# Design review: a minibinder for UPF0147 protein LS215_1454

The starting design was a helical minibinder of 91 residues that laid its second and third helices against UPF0147 protein LS215_1454 from Saccharolobus islandicus. All structures and outcomes here are computational predictions, untested by experiment.

Target sequence: MSMPYDNEAKIKQAVILLQKIVNDTSVPRNIRRAATDAIRNLQDLGLSPAVRAANAIGILEDISQDPNMPTHARISIWNVVSILETVKD

Starting binder sequence: GYDPARRELEELADLKERAKGDPALQREFLRRIKAFRRVIFRALVAKLRERIEQGPGVNNPALEREIAELAEIDDAANPLQSEFNQRYGNQ

Structure prediction before any mutation:
Amino acid sequence: MSMPYDNEAKIKQAVILLQKIVNDTSVPRNIRRAATDAIRNLQDLGLSPAVRAANAIGILEDISQDPNMPTHARISIWNVVSILETVKD
Amino acid sequence: GYDPARRELEELADLKERAKGDPALQREFLRRIKAFRRVIFRALVAKLRERIEQGPGVNNPALEREIAELAEIDDAANPLQSEFNQRYGNQ
């Protein structure tokens, strides 16, 4: 179950969680924009799942440094990144 | 477990206060708080990944305690940086 299907399920789960951030108007616009950029990277089918995950992780780790990020968004981002780190080619 | 991280948090709070009126110490504080928060972020993600790899329904109170402690450290570190940014406009 760690084959390509499992990887795409993990990415889909990450996108669902990130979309909740994108749609949450209590989250500052720059953070919602970073979540959107992460989703775009996760859905770039020209790249392998692990590369897509690594690119999204970079965006999310950088925005996690923003002290204006609400606690619930920080928790969501921790969980998204932890899922994405299990994506292997 | 996280005594060194709590000690660093105390040193950062002290550095923030000493940096008033000192641009070199202000730059040092920003560098150190960002590095510290990245370390805490990585530690949290690692523990959450460990919880995922254990599978659903596993009762691991020690792991849950570590996650809670790291989250508490993150919650304590965030206002040090936000107060610094509010004062000096580094947002």
């Amino acid at each position: 179950m760690s084959m390509p299907y499992d990887n795409e399920a993990k990415i889909k789960q990450a996108v669902i969680l990130l979309q909740k951030i994108v749609n949450d108007t209590s989250v500052p616009r720059n953070i919602r924009r970073a979540a959107t950029d992460a989703i775009r990277n996760l859905q770039d089918l020209g790249l392998s799942p692990a590369v897509r995950a690594a690119n999204a992780i970079g965006i999310l780790e950088d925005i996690s440094q923003d002290p204006n990020m609400p606690t619930h968004a920080r928790i969501s981002i921790w969980n998204v990144v932890s899922i994405l780190e299990t994506v292997k080619d | 477990g996280y005594d060194p991280a709590r000690r660093e948090l105390e040193e950062l709070a002290d550095l923030k206060e000493r940096a008033k009126g000192d641009p070199a110490l202000q730059r040092e504080f920003l560098r150190r708080i960002k590095a510290f928060r990245r370390v805490i972020f990585r530690a949290l993600v690692a523990k959450l990944r460990e919880r995922i790899e254990q599978g659903p329904g596993v009762n691991n109170p020690a792991l849950e305690r570590e996650i809670a402690e790291l989250a508490e450290i993150d919650d304590a570190a965030n206002p040090l940086q936000s107060e610094f940014n509010q004062r000096y406009g580094n947002q």

Binder F41, L44, L48, A71 and D74 gathered around target W78, with D74 also forming a salt bridge to target R74. Along binder helix 2, R38, R42 and R49 paired with acidic target residues, and I52 rested on target S82 and I83. From helix 3, binder N78, Q81 and S82 met a target loop at P67.

Substitutions always refer to the binder, and each design was compared with the working design, the best up to that point.

## 1. I52S+D74H+Q81D

Binding was evaluated for I52S+D74H+Q81D, which was predicted to hurt it severely. No reliable pose emerged. The substitutions removed the isoleucine lying on target I83 and the acid paired with target R74, and put a charge beside target P67; any of these could have contributed. The starting design was retained.

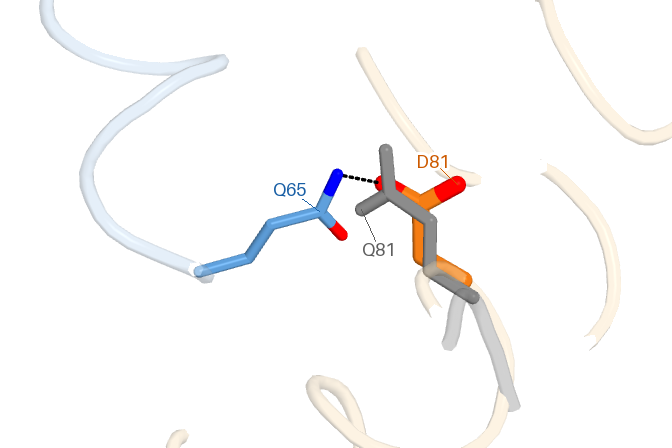
Q81D with target Q65, the old binder overlaid on the new pose (old side chain gray, new orange, target residues blue). Only one of the repeated predictions is pictured each time, with dashes for its possible hydrogen bonds; the discussion ignores those that don't recur across predictions.

## 2. N78H+S82Y+N85V

The N78H+S82Y+N85V variant gained predicted affinity and became the working design. On helix 3, binder H78 kept the hydrogen bond to the backbone of target P67, Y82 stayed against that proline, and V85 packed where asparagine had only grazed it. More nonpolar surface around the proline ring plausibly helped, though no substitution was isolated.

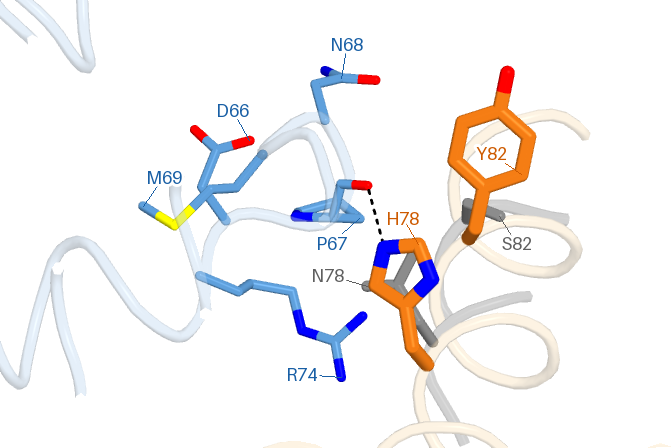
N78H+S82Y with target D66, P67, N68, M69 and R74.

## 3. P4A+H78N+Q81E

For the P4A+H78N+Q81E variant, the computed strength of binding persisted at about the same level, and the working design stood. Binder position 4, in helix 1, had no lasting target contact. The restored N78 added packing on target R74, whereas E81 lost glutamine's hydrogen bond to the target Q65 backbone. Binder K34 picked up such a bond, perhaps compensating.

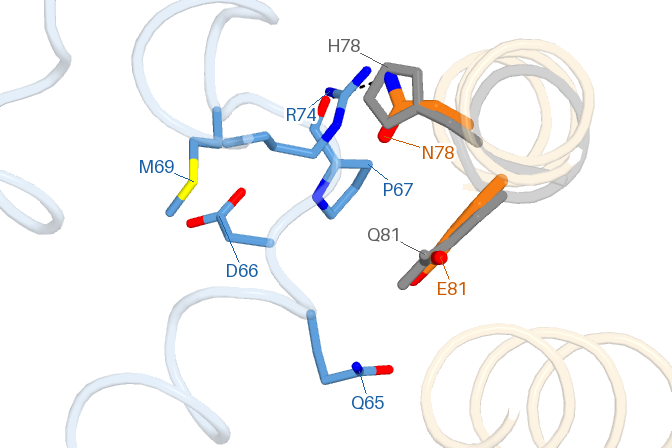
H78N+Q81E with target Q65, P67 and R74.

## 4. L48Y+E53S+D74Q

Modelled binding under L48Y+E53S+D74Q was greatly impaired, and the design was dropped. The binder adopted a different pose, with Y48 and Q74 leaving target W78 for the area around target K88, and S53 making no stable contact. Losing the salt bridge to target R74 while enlarging a neighbor of the tryptophan may have undone the original fit.

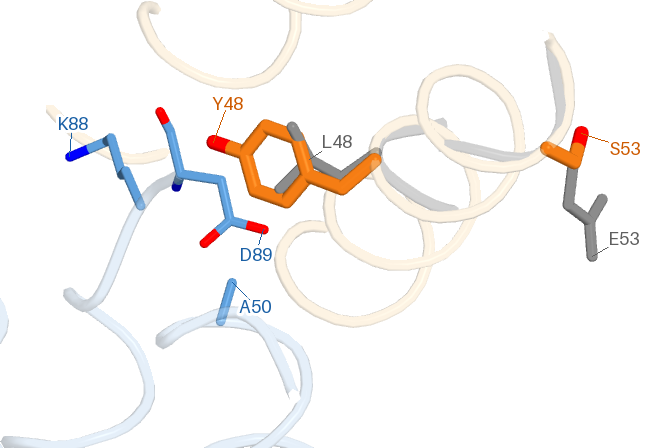
L48Y+E53S with target A50, K88 and D89, the old binder overlaid on the new pose.

## 5. P4A+H78N+V85I

Binding was evaluated for P4A+H78N+V85I, which helped in the prediction, and all three substitutions were carried forward. Binder N78 hydrogen-bonded to both target R74 and the P67 backbone, although binder D75 lost its salt bridge to that arginine. I85 presented a larger nonpolar side chain to target P67, and A4 stayed off the interface. Design 3 shared P4A+H78N, so the difference between them lay in gaining I85, keeping Q81, or both.

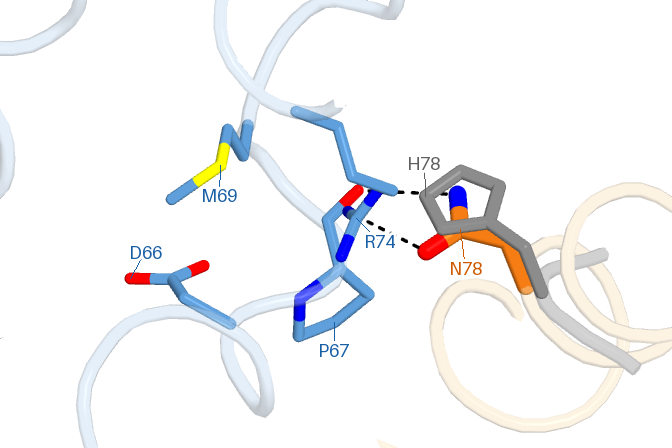
H78N with target D66, P67, M69 and R74.

## 6. R38Q+F41I+D74F

The R38Q+F41I+D74F variant lost much of its predicted affinity and was discarded. It could not be placed with confidence. Gone were the charges that paired with target E61, D62 and R74, and the aromatic ring spanning target E61, S64, W78 and V81. Their separate costs could not be resolved.

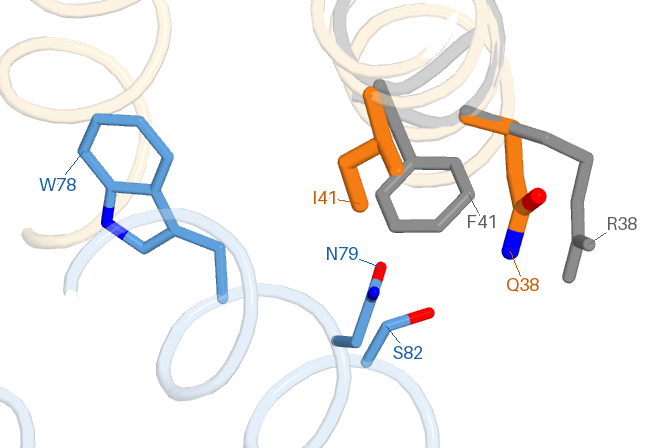
R38Q+F41I with target W78, N79 and S82, the old binder overlaid on the new pose.

## 7. R37I+Q81F

For the R37I+Q81F variant, the expected strength of binding shrank slightly, so neither substitution was kept. Binder I37 removed a positive charge near target R74 but only brushed target Q65. F81 still lay on target P67, without glutamine's bond to the Q65 backbone, and binder R38 lost its salt bridges. These polar losses may have outweighed any relief of repulsion.

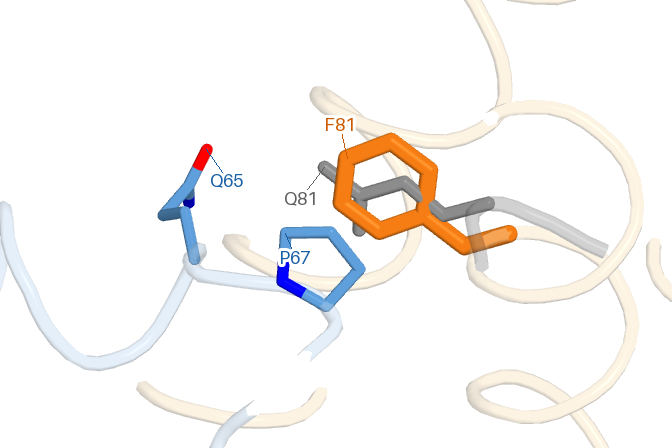
Q81F with target Q65 and P67.

## 8. R37Q+Q81W

Predicted binding under R37Q+Q81W was impaired, leaving the working design in place. Binder Q37 hydrogen-bonded to target S64 and Q65, and W81 spread across target Q65, D66 and P67. These additions apparently did not repay the loss of the backbone bond made by binder Q81 and the salt bridge from binder R38 to target D62.

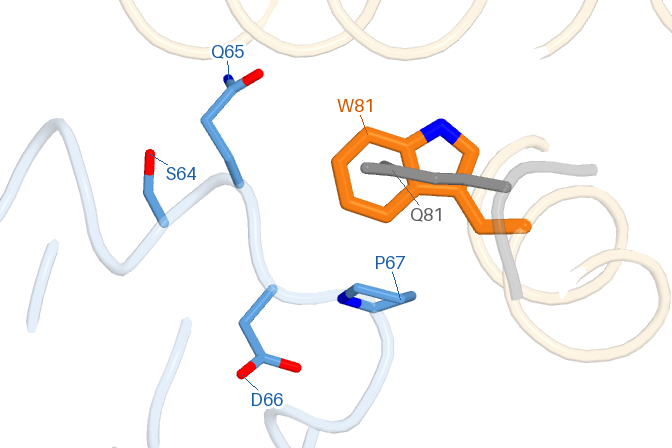
Q81W with target S64, Q65, D66 and P67.

## 9. E11A+N78H+Q81M

Binding was evaluated for E11A+N78H+Q81M, which was computed to hurt it, and the design was set aside. Binder position 11 lay off the interface, and H78 retained hydrogen bonds to target P67 and R74. The likelier costs were that M81 could not bond to the target Q65 backbone and that binder A71 and Y82 lost their packing.

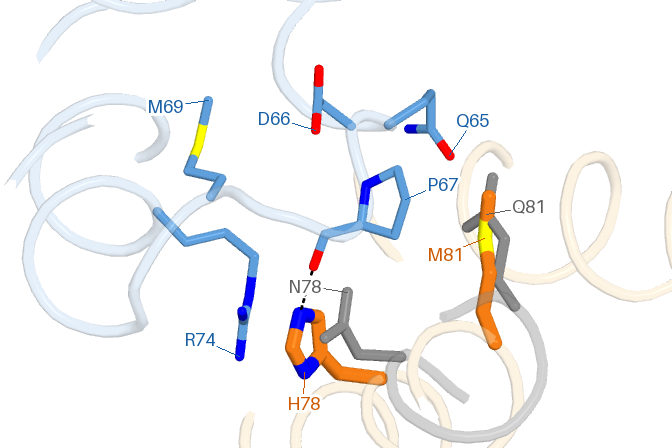
N78H+Q81M with target Q65, P67 and R74.

## 10. K34A+N78F

The K34A+N78F variant suffered a large loss of predicted affinity and went no further. Binder position 34 only skimmed target Q65, before and after. F78 lay against target P67, M69 and R74 but made neither of asparagine's hydrogen bonds, and binder Q81 lost its own. This suggested that the loop needed polar partners as well as packing.

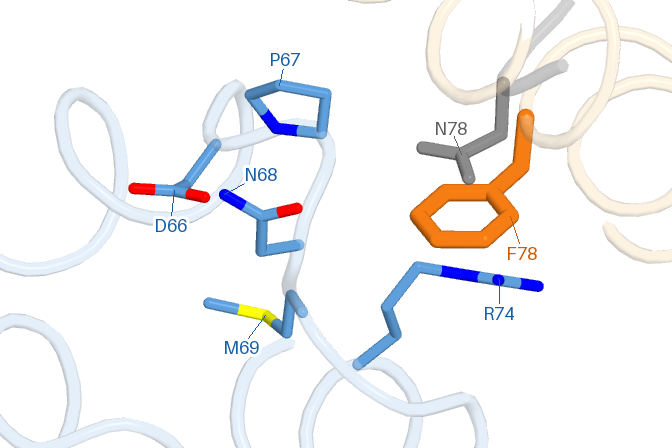
N78F with target P67, M69 and R74.

## 11. R37D+L48F+Y82V

For the R37D+L48F+Y82V variant, the modelled strength of binding shrank sharply, and nothing was adopted. Binder D37 hydrogen-bonded to target Q65, and F48 reached target N79 as well as W78. The smaller V82 kept target P67 but lost N68, while binder F41 traded target V81 for I77. Disturbed central packing was possible, but the contacts did not clearly explain so large a decline.

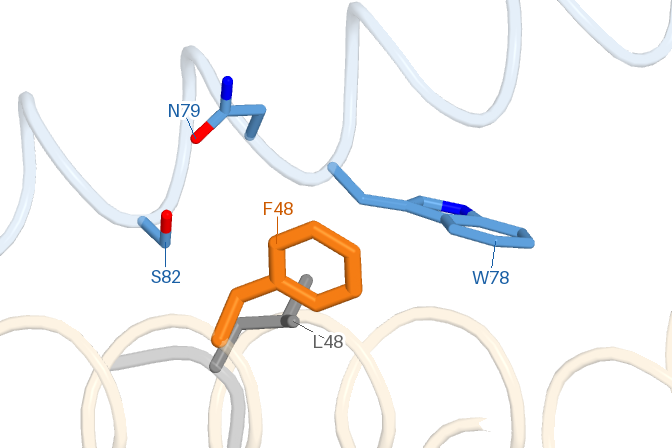
L48F with target W78, N79 and S82.

## 12. R49K+I52N

Computed binding under R49K+I52N was impaired, and the pair was rejected. On helix 2, binder K49 still touched target T86 but lost the salt bridge to target E85, despite keeping the charge. N52 exchanged packing on target S82 and I83 for a hydrogen bond to that serine. Arginine's reach, isoleucine's nonpolar surface, or both seemed to matter.

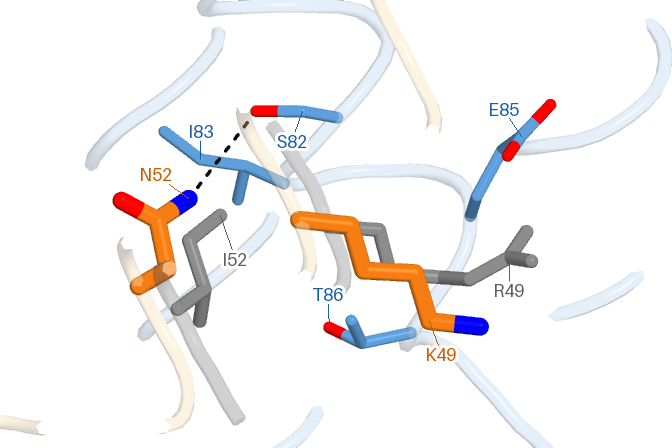
R49K+I52N with target S82, I83, E85 and T86.

## 13. D74Y+N78E

Binding was evaluated for D74Y+N78E, which hurt it badly in the prediction and gave no dependable pose. Both original binder residues had engaged target R74, and glutamate could not replace asparagine as a hydrogen bond donor to the target P67 backbone. Moving the acid one helical turn was apparently no substitute, and the working design stood.

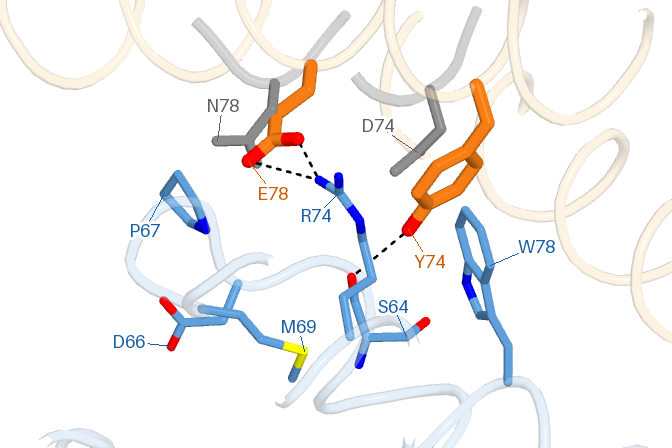
D74Y+N78E with target P67, R74 and W78.

## 14. I52L+Q81W

The I52L+Q81W variant lost a great deal of computed affinity and was not kept. Binder L52 still met target S82 and I83. W81 lay on target Q65 and P67 without the backbone hydrogen bond, while binder N78 lost its bond to target R74 and binder Y82 left the proline. The bulky indole may have unsettled its neighbors, though leucine could also have contributed.

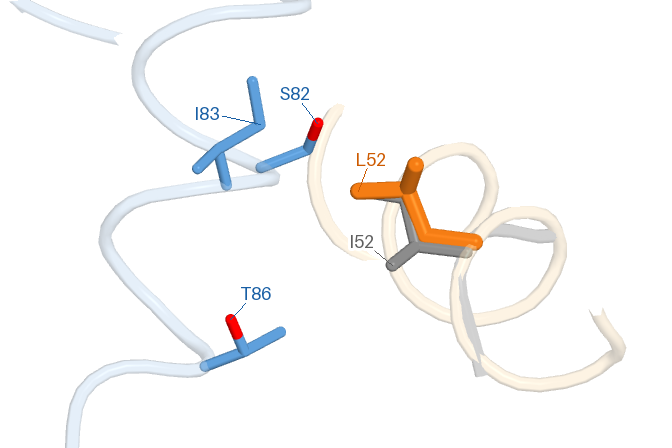
I52L with target S82, I83 and T86.

## 15. I40T+I52L+N78H

For the I40T+I52L+N78H variant, the predicted strength of binding shrank, and the design was dropped. Binder T40 made no lasting contact, L52 kept isoleucine's partners, and H78 added a hydrogen bond to the target M69 backbone. Elsewhere, binder R37 gained backbone bonds while R38 lost its salt bridges. These mixed changes offered no clear explanation.

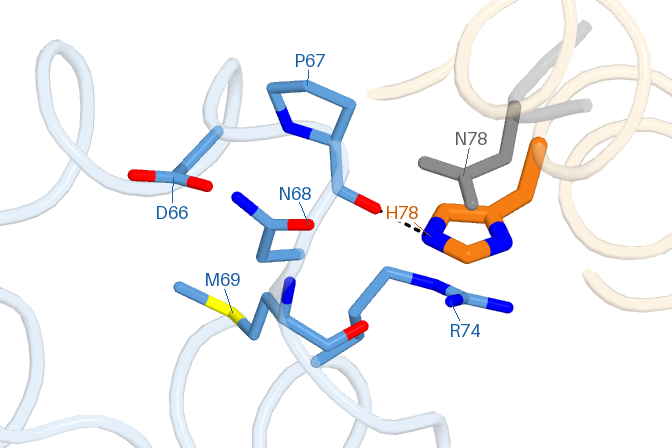
N78H with target P67, M69 and R74.

## 16. D74Q+N78F+Q81S

Expected binding under D74Q+N78F+Q81S was heavily impaired, with no trustworthy pose, so the working design remained. All three original residues had made polar links from helix 3, to target R74 or the backbone of target Q65 and P67. Replacing them together probably left that helix poorly anchored.

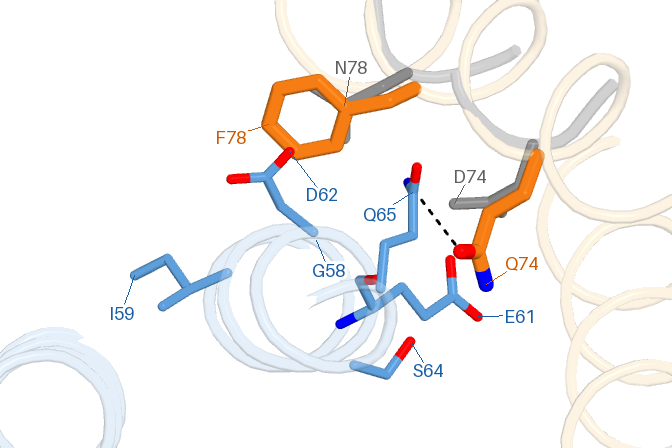
D74Q+N78F with target E61, D62, S64 and Q65, the old binder overlaid on the new pose.

## 17. R38Y+L48K

Binding was evaluated for R38Y+L48K, which was predicted to help slightly, and this became the working design. Binder K48 kept the packing on target W78 and added a hydrogen bond to target N79, a dual role suited to lysine's long chain and polar tip. Y38 gave up salt bridges to target E61 and D62 to rest on Q65. At target R74, binder D75 regained its salt bridge while N78 traded its hydrogen bond for packing. Neither substitution could be credited alone.

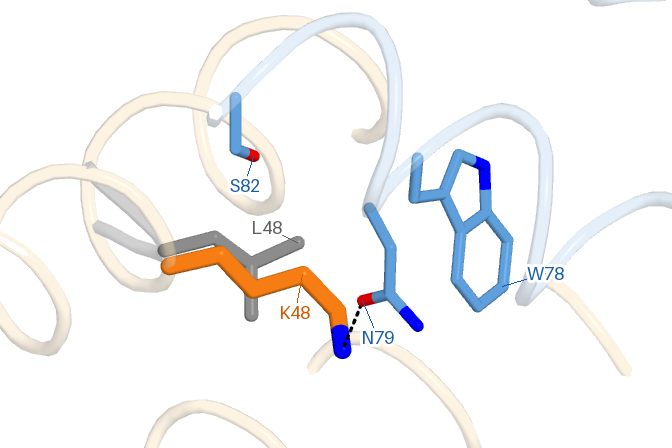
L48K with target W78, N79 and S82.

## 18. V45L+D75E+Q81L

The V45L+D75E+Q81L variant lost predicted affinity by a wide margin and was discarded. With no reliable pose, the cause stayed uncertain. Binder L45 may have crowded target V81, E75 may have misplaced the charge facing target R74, and L81 had no side-chain donor for the target Q65 backbone.

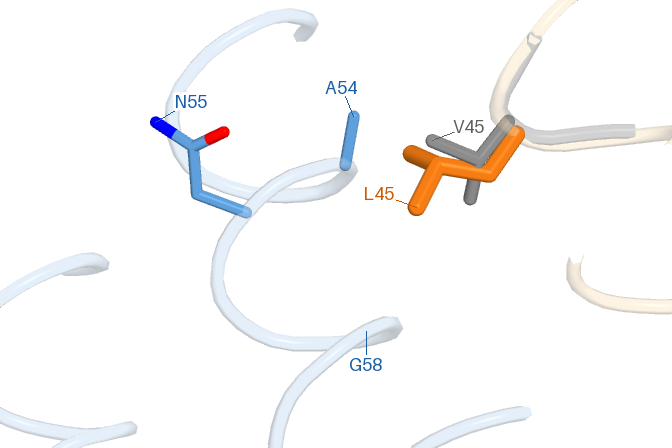
V45L with target A54, N55 and G58, the old binder overlaid on the new pose.

## The final design

Design 17 was the best overall, with far better predicted binding than the start and a confidently modelled interface. It carried P4A+R38Y+L48K+S82Y+N85I, position 78 having returned to asparagine.

Final binder sequence: GYDAARRELEELADLKERAKGDPALQREFLRRIKAFRYVIFRALVAKKRERIEQGPGVNNPALEREIAELAEIDDAANPLQYEFIQRYGNQ

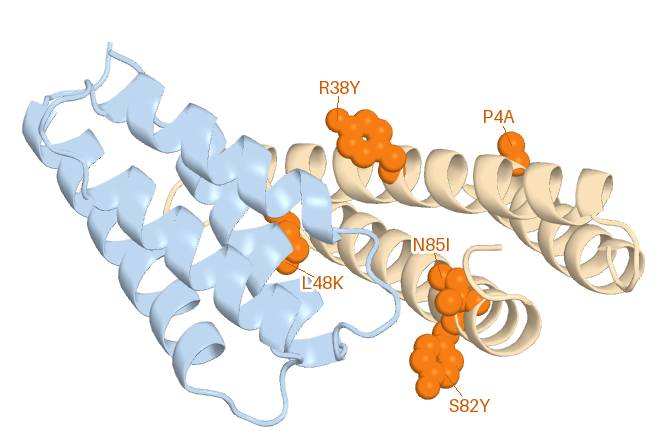
The final complex, with the target pale blue, the binder pale orange and side chains that differ from the start as orange spheres.

## What this target wants from a binder

Substitutions always came in groups, so preferences at single positions are inferences. Around target W78 and V81, the predictions favored nonpolar packing from binder F41, L44, V45 and A71. Binder position 48 accepted leucine or lysine, whereas designs with an aromatic ring there fared far worse. Further along, they favored binder R49 against target E85 and I52 against target I83. The salt bridges of binder R38 were dispensable, at least alongside K48.

At target R74, the predictions favored aspartate at binder position 74; every design replacing it lost or changed its pose. Along the target loop, they favored backbone hydrogen bonds from the amides of binder N78 and Q81, with Y82 and I85 covering target P67. Histidine could make the same backbone bond at binder position 78, but phenylalanine and glutamate appeared only in far worse designs, and no design replacing Q81 improved. Above all, the predictions argued against trading these polar anchors for hydrophobic bulk.